# Tuning an antibody against a DUF1805 protein

The target is a DUF1805 domain-containing protein from Methanocorpusculum.

Target sequence: MDLQYDRPGHAFGTVNGVELEGFCLPVPPSNLIFITAPGVFLGCGFFDMRTFDKLGIAAVRITGVSTLEELLAGKIAELTQSAETSGIRVGMTGNDALLRICSPHTHL

Starting antibody Fv, with heavy and light chains each numbered sequentially: VH: QVQLVQSGAEVKKPGSSVKVSCKASGGDFDFYYVSWVRQAPGQGLEYLGYIFPLFDSARYNQKFKGRVTITADKSTSTAYMELSSLRSEDTAVYYCARSDLPLSPRGSLPYWGQGTMVTVSS VL: DVVMTQSPLSLPVTLGQPASISCRSSQSLLLGNGNNYLYWFQQRPGQSPRRLIYKASNRDSGVPDRFSGSGSGTDFTLKISRVEAEDVGVYYCMQGLFTPPTFGQGTKLEIK

In silico complex, binder last:
């Protein structure tokens, strides 16, 4: 997936016409990194999946990343129950999760 | 309980600008997307754009050709929509609406402001 | 932009009788998670829109059970099993998947 940055640390992407939004904020010595999309939230190691579970949000946690591109390529270490119900699994990449959720309905 | 309270009705001349405010209470303003929707008299609903206040990220419906600017003031929990180069067809009720889930750009819109009538006439 | 087409645009109904409103999307609203990103709103005269149904079939809290939503992909329906006087207003479908979100034209429900 190709990200289109409108400024440092803020990007948009598209999967089958479905738009997603990526954020990367410096929190030295690391970054706070996440992607919001319809049907799934992708977060870096700073995000607590228990909180997302309580809210019923389909979310995944991908550790060891410092850029949005690394978040997309990184493997899911932890996920919420809603994400698992949606067919997302530990060991998938962030990109795999987006493709699974945001495919194939497409379209027309 | 989430409440959105908008600024009062405005009467404007063609070519001028209007700025409508939307003050949120009862929630964590910064973490929820705020959308703007308008409704011309006797007509349907039309989406203008949104802002995510936490990162000051805004996105606009291209139909408005850069005439819309959406901003937020996190210190007052207030979103703003400014429409410039006003035309008579911009006469409408303008609504703000908030998403239902934090950090989710395309929720549905369960919380609506009361609306702000903007009348554009000579 | 995704086009949302409602039918009918005007719906006179006898009190106590059922009503049905159709909404068609120019693109599928079904995501890989099994959810349809289709929403129904009611706007009573002089009021702001109120969400009735989210993700095609889920009633919001406080919405009477006489309202139900159904459909998948491109075709969706809002049903009112027994129309009451308070149901007078305009009903809109909205897709919340593609940017920008777009609304149907509205269906004006009236008691005849």
């Amino acid at each position: 997936m190709d990200l289109q940055y409108d400024r440092p640390g803020h990007a948009f992407g598209t999967v089958n016409g479905v738009e997603l939004e990526g954020f990367c904020l410096p929190v030295p010595p690391s970054n706070l990194i996440f992607i919001t999309a319809p049907g799934v939230f992708l977060g870096c190691g700073f995000f607590d999946m228990r909180t997302f579970d309580k809210l019923g949000i389909a979310a995944v946690r991908i550790t060891g990343v410092s850029t949005l591109e690394e978040l997309l390529a990184g493997k899911i270490a932890e996920l919420t129950q809603s994400a698992e119900t949606s067919g997302i699994r530990v060991g998938m990449t962030g990109n795999d999760a987006l493709l699974r959720i945001c495919s194939p309905h497409t379209h027309l | 309980q989430v409440q959105l309270v908008q600024s009062g009705a405005e009467v404007k001349k063609p070519g001028s600008s209007v700025k409508v405010s939307c003050k949120a209470s009862g929630g964590d303003f910064d973490f929820y997307y705020v959308s703007w929707v308008r409704q011309a008299p006797g007509q349907g609903l039309e989406y203008l754009g949104y802002i995510f206040p936490l990162f000051d990220s805004a996105r606009y419906n291209q139909k408005f050709k850069g005439r819309v600017t959406i901003t937020a003031d996190k210190s007052t929990s207030t979103a703003y929509m400014e429409l410039s180069s006003l035309r008579s067809e911009d006469t409408a009720v303008y609504y703000c609406a908030r998403s239902d889930l934090p950090l989710s750009p395309r929720g549905s819109l369960p919380y609506w402001g009361q609306g702000t009538m903007v009348t554009v006439s000579s | 932009d995704v086009v949302m087409t409602q039918s009918p645009l005007s719906l006179p109904v006898t009190l106590g009788q059922p009503a049905s409103i159709s909404c068609r999307s120019s693109q599928s609203l079904l995501l890989g998670n099994g959810n349809n990103y289709l929403y129904w709103f009611q706007q009573r005269p002089g009021q702001s829109p109120r969400r009735l149904i989210y993700k095609a079939s889920n009633r919001d809290s406080g919405v009477p059970d006489r309202f139900s939503g159904s459909g998948s992909g491109t075709d969706f329906t809002l049903k009112i099993s027994r129309v009451e006087a308070e149901d007078v207003g305009v009903y809109y479908c909205m897709q919340g998947l593609f940017t920008p979100p777009t609304f149907g034209q509205g269906t004006k429900l009236e008691i005849k």

All structures and binding effects here are predicted by computation, not measured in a laboratory.

## Round 1

Heavy Ser57 touches target His10 and hydrogen-bonds to Glu21, while light Tyr37 rests on target Pro38 and bonds to the Gly39 backbone. With heavy S57N and light Y37W, does the antibody hold on any differently?

Yes, its predicted hold is far weaker, so the starting design remains the parent. No reliable bound structure emerges, leaving the cause unclear.

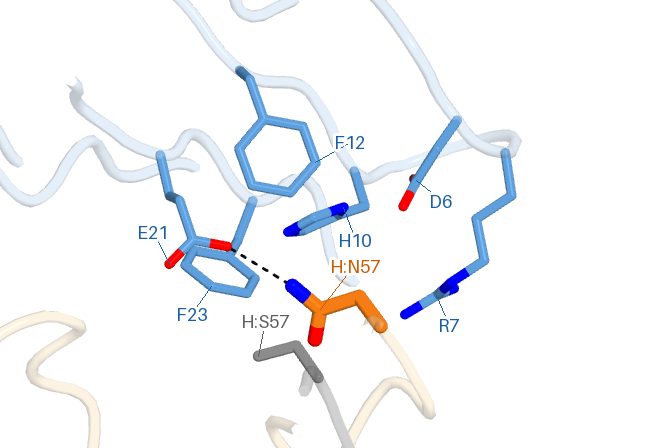
Heavy S57N near target His10 and Glu21, with the old side chain gray, the new one orange and target residues blue. Here and below, any dashes link polar atoms that lie close in one sampled model; the text goes by what most predictions agree on, which may be fewer bonds.

## Round 2

Heavy Arg59 lies against target Phe12 and forms a salt bridge with Glu19, and light Phe98 touches target Gly17. Would you agree that heavy R59Y with light F98L makes a better binder?

The prediction disagrees: it binds worse, and the parent stays. Light Leu98 shifts to target Val18, while heavy Tyr59 makes no lasting contact. The lost salt bridge is a plausible cause, though neither mutation is tested alone.

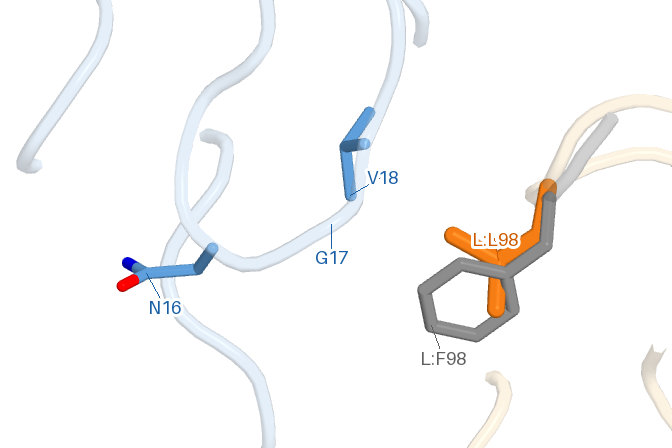
Light F98L beside target Asn16, Gly17 and Val18.

## Round 3

In CDR-L1, light Leu31 nestles against target Pro38, Ile101 and Cys102, and light Tyr37 meets target Pro38 and Gly39. Is light L31I with Y37G a good or bad idea?

A bad idea, as predicted binding drops sharply, and both are discarded. The complex is too uncertain to read, but glycine removes the ring and hydroxyl, and isoleucine's different branching may fit poorly.

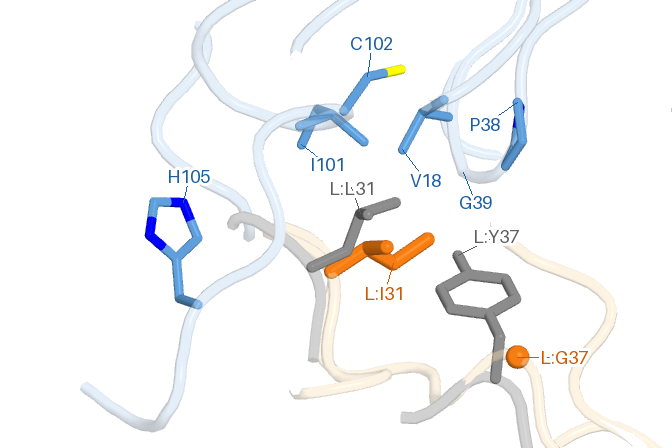
Light L31I and Y37G around target Pro38, Gly39, Ile101 and Cys102.

## Round 4

What happens to affinity when heavy R59K replaces the CDR-H2 arginine that meets target Phe12 and Glu19?

Predicted affinity rises, making this the new parent. Heavy Lys59 keeps the Phe12 contact and the salt bridge, and also packs against target Glu19. The slimmer side chain probably fits more snugly while supplying the same charge.

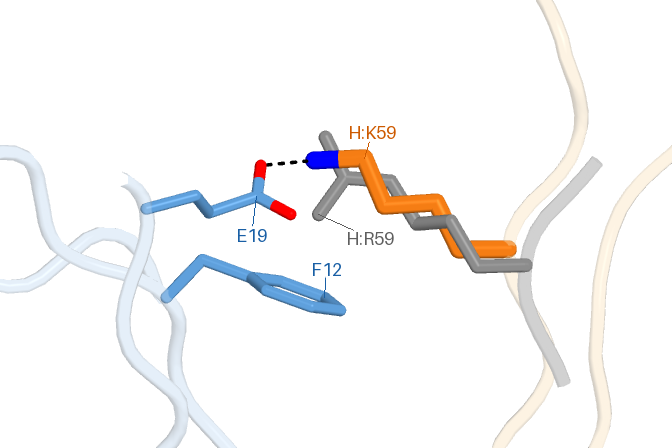
Heavy R59K beside target Phe12 and Glu19.

## Round 5

In CDR-H3, heavy Leu103 touches target Phe41 and heavy Pro105 touches target Thr36. If we swap in heavy L103F and P105N, does the grip change?

Yes, the modelled grip improves, and both mutations carry forward. Heavy Phe103 reaches target Phe34 as well as Phe41, and its backbone hydrogen-bonds to Thr36. Heavy Asn105 only grazes target Glu21 and Thr36. The larger ring likely suits this aromatic patch, although removing proline could also help the loop settle.

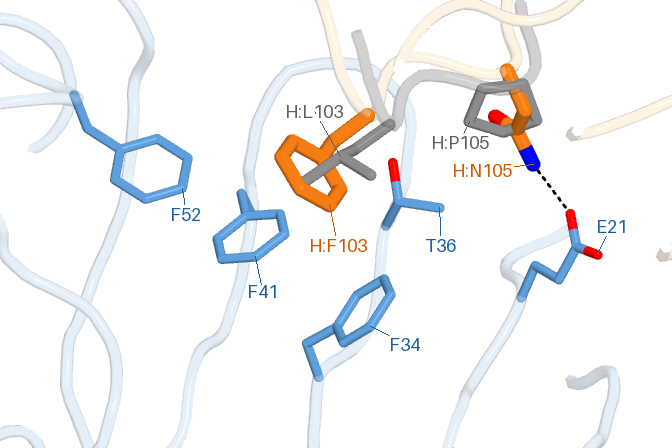
Heavy L103F and P105N near target Phe34, Thr36 and Phe41.

## Round 6

Heavy Tyr33 in CDR-H1 hydrogen-bonds to target Glu21, and heavy Ser57 sits against target His10. Is it fair to claim that heavy Y33K with S57N beats the parent?

No, it is predicted to bind far worse and is set aside. Heavy Lys33 gains a salt bridge to target Glu21, and heavy Asn57 bonds to target Asp6. However, heavy Tyr50 loses its bond to Glu21, and packing on target Phe34 and Glu19 thins. The new polar pairs may come at the expense of the surrounding fit.

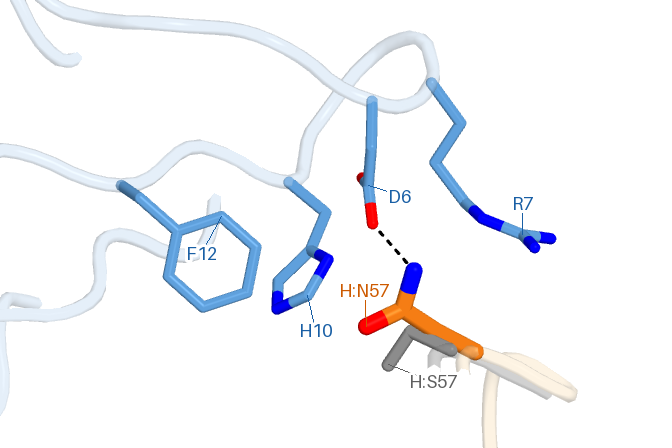
Heavy S57N near target Asp6 and His10, with the old binder laid onto the new pose.

## Round 7

Heavy Phe52 in CDR-H2 presses against target Phe23 and Phe34. Is heavy F52L a good or bad move?

A bad move: computed binding drops, so phenylalanine stays. Leucine reaches only target Phe23, and nearby contacts rearrange, with heavy Tyr50 again losing its bond to target Glu21. A smaller hydrophobic side chain seems less able to keep this loop seated.

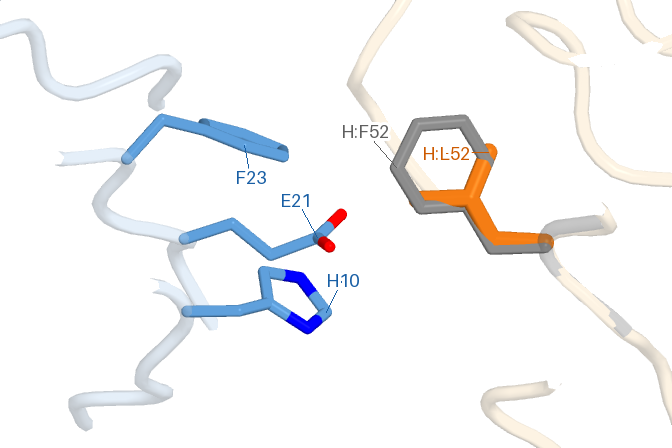
Heavy F52L near target His10, Glu21 and Phe23, with the old binder laid onto the new pose.

## Round 8

Heavy Lys59 engages target Phe12 and Glu19, and heavy Phe103 engages target Phe34, Thr36 and Phe41. How does affinity respond when heavy K59R and F103L restore the original residues?

Predicted affinity falls, and the parent is kept. Arginine retains the salt bridge but not the packing on target Glu19, while leucine touches only target Phe41. Heavy Asn105 is still present, so it apparently cannot supply the earlier gains by itself.

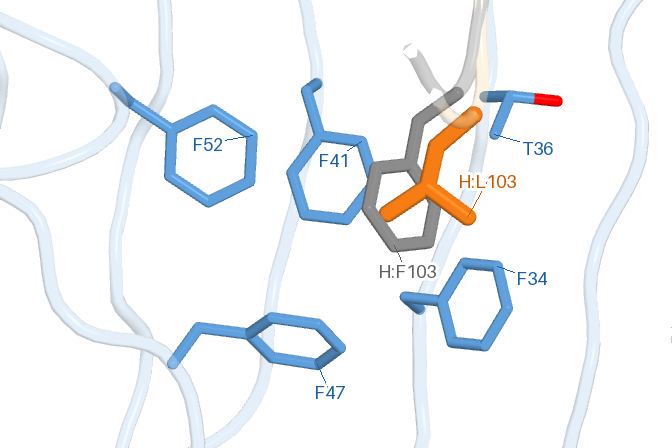
Heavy F103L among target Phe34, Thr36, Phe41 and Phe47.

## Round 9

Heavy Asp100 has no stable target contact, whereas heavy Phe103 in the same loop lies on target Phe34 and Phe41. Do heavy D100E and F103L alter the antibody's hold?

Yes, the predicted hold weakens greatly, and neither is kept. Heavy Glu100 finds no steady partner, and heavy Leu103 merely brushes target Phe23 and Thr36. Heavy Tyr50, Phe52 and Ser57 each lose a contact too. Since leucine still reaches target Phe41 in round 8, the longer acid may be disturbing the loop's shape.

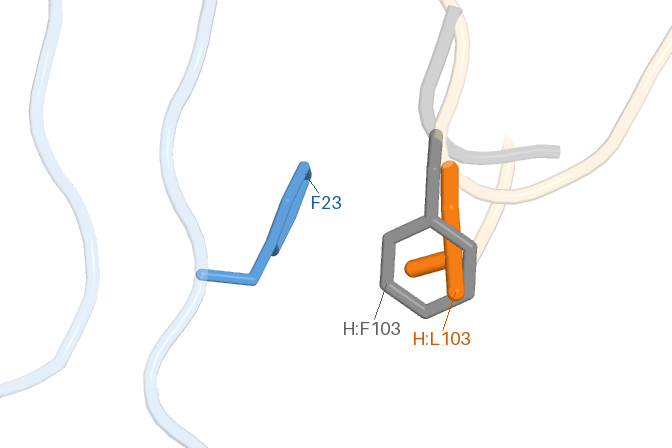
Heavy F103L near target Phe23, with the old binder laid onto the new pose.

## Round 10

Light Leu30 leans on target His105, and their backbones share a hydrogen bond. Would you agree that light L30H improves binding?

The prediction says it binds far worse, so leucine remains. Histidine keeps both interactions and adds target His107, so local contacts do not explain the drop. Farther away, heavy Tyr50, Phe52 and Ser57 lose contacts with target Glu21, Phe34 and His10, respectively, suggesting that the whole antibody sits differently.

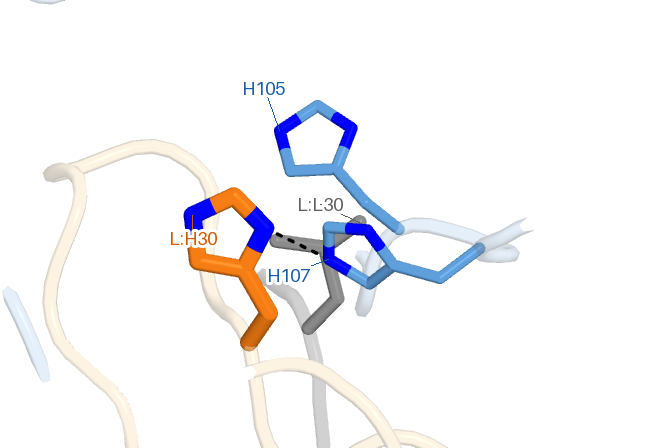
Light L30H beside target His105 and His107.

## Round 11

Heavy Phe103 spans target Phe34 and Phe41, while light Gly32 bonds backbone to backbone with target Ile101 and Ser103. Is heavy F103M with light G32E a good or bad idea?

A bad idea: modelled binding falls steeply, and the parent stands. Methionine misses target Phe41. Light Glu32 gains contacts with target Ser103 and His105 but loses the Ile101 bond, and light Leu31 and Asn33 also leave Ile101. This stretch may need glycine's compactness, though either mutation could contribute.

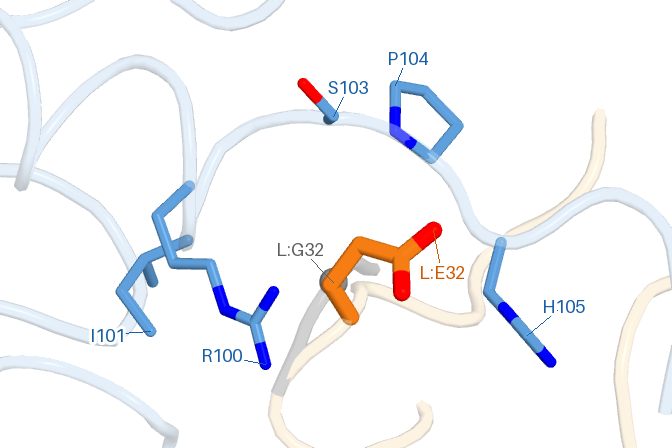
Light G32E near target Ile101, Ser103 and His105.

## Round 12

Heavy Ser104 in CDR-H3 only skims target Thr36. What does heavy S104L do to affinity?

Predicted affinity holds roughly steady, and the parent is unchanged. Leucine reaches target Phe41 and Ile57, but heavy Phe52 leaves target Phe34. Heavy Arg106 trades its bond to the target's Glu19 backbone for a salt bridge with Glu21. The gains and losses may simply cancel.

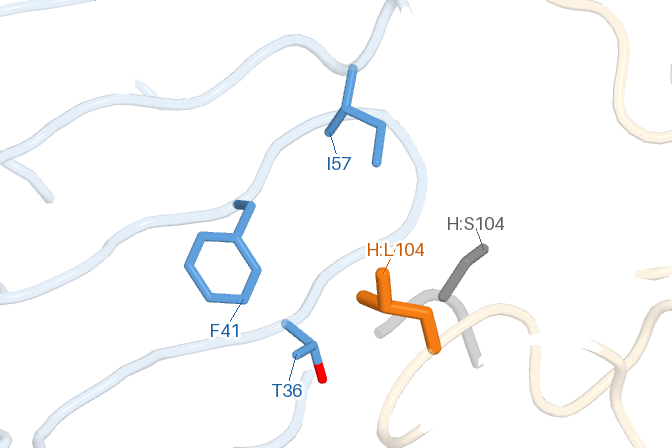
Heavy S104L near target Thr36, Phe41 and Ile57.

## Round 13

Heavy Lys59 pairs with target Glu19 beside Phe12, and light Phe98 in CDR-L3 covers target Gly17. With heavy K59L and light F98Y, does the antibody hold on differently?

Yes, it is predicted to hold far less well, and both are dropped. Tyrosine adds contact with target Val18, while leucine keeps target Phe12 but loses Glu19. As in round 2, removing the positive charge is the likely cost.

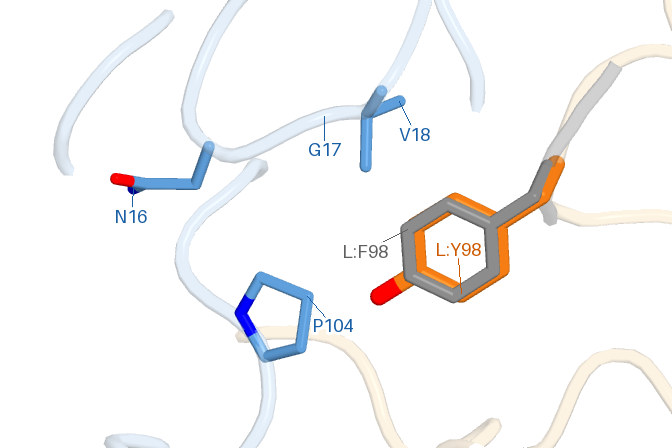
Light F98Y beside target Asn16, Gly17 and Val18.

## Round 14

Heavy Ser57 in CDR-H2 touches target His10, and light Phe98 rests on target Gly17. Would you agree that heavy S57A with light F98R makes a better binder?

The prediction agrees, and this becomes the parent. Alanine touches target Phe23 as well as His10. Arginine stays against target Gly17 and hydrogen-bonds to the Asn16 and Gly17 backbone, while light Thr99 gains packing on target Glu19. A methyl group plausibly suits the aromatic neighbours, and arginine the backbone carbonyls, but their contributions cannot be separated.

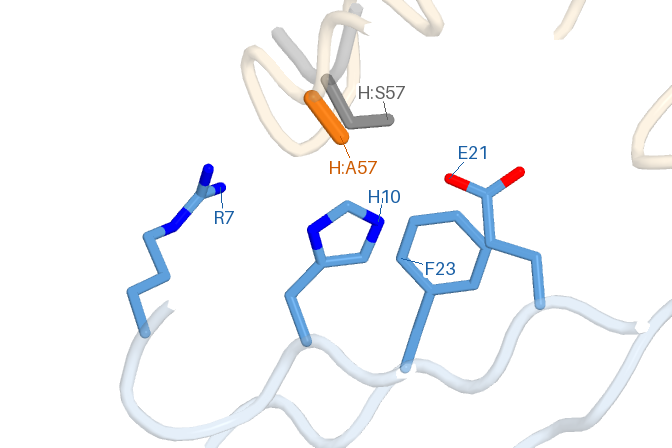
Heavy S57A near target His10, Glu21 and Phe23.

## What this target favors

The best design carries heavy S57A, R59K, L103F and P105N with light F98R. It is predicted to bind far better than the start, with a confidently modelled interface.

Final sequence: VH: QVQLVQSGAEVKKPGSSVKVSCKASGGDFDFYYVSWVRQAPGQGLEYLGYIFPLFDAAKYNQKFKGRVTITADKSTSTAYMELSSLRSEDTAVYYCARSDLPFSNRGSLPYWGQGTMVTVSS VL: DVVMTQSPLSLPVTLGQPASISCRSSQSLLLGNGNNYLYWFQQRPGQSPRRLIYKASNRDSGVPDRFSGSGSGTDFTLKISRVEAEDVGVYYCMQGLRTPPTFGQGTKLEIK

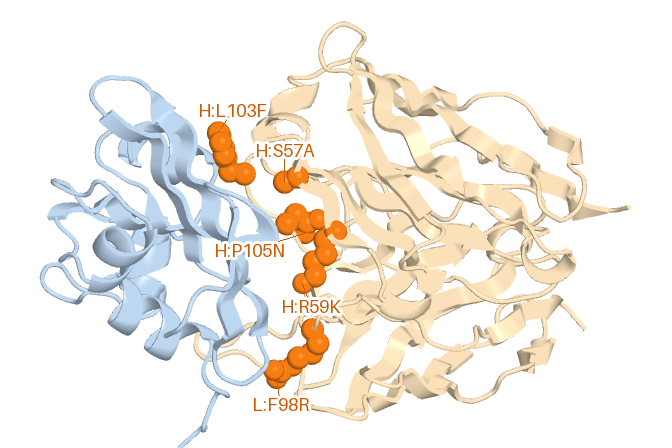
The final complex, with the target pale blue, the binder pale orange and side chains that differ from the start as orange spheres.

The predictions favor aromatic rings against the target's phenylalanines: heavy Phe52 and Phe55 on target Phe23 and Phe34, and heavy Phe103 on target Phe34, Phe41 and Phe47. They also favor a positive charge at heavy 59 facing target Glu19, where lysine gives the only gain traced to a single mutation. Heavy Tyr33, Tyr50 and Arg106 supply polar partners for target Glu21. A small alanine at heavy 57 and a hydrogen-bonding arginine at light 98 are favored as a pair.

In CDR-L1, the predictions favor keeping light Leu30, Leu31, Gly32 and Tyr37, which combine packing and backbone bonds around target Pro38 and Ile101 to His105. They argue against histidine at light 30 and leucine at heavy 52. Less directly, through paired mutations, they argue against an uncharged heavy 59, a non-aromatic heavy 103, asparagine at heavy 57, lysine at heavy 33 and glutamate at heavy 100. New contacts tend to bring no predicted benefit here when they displace established ones.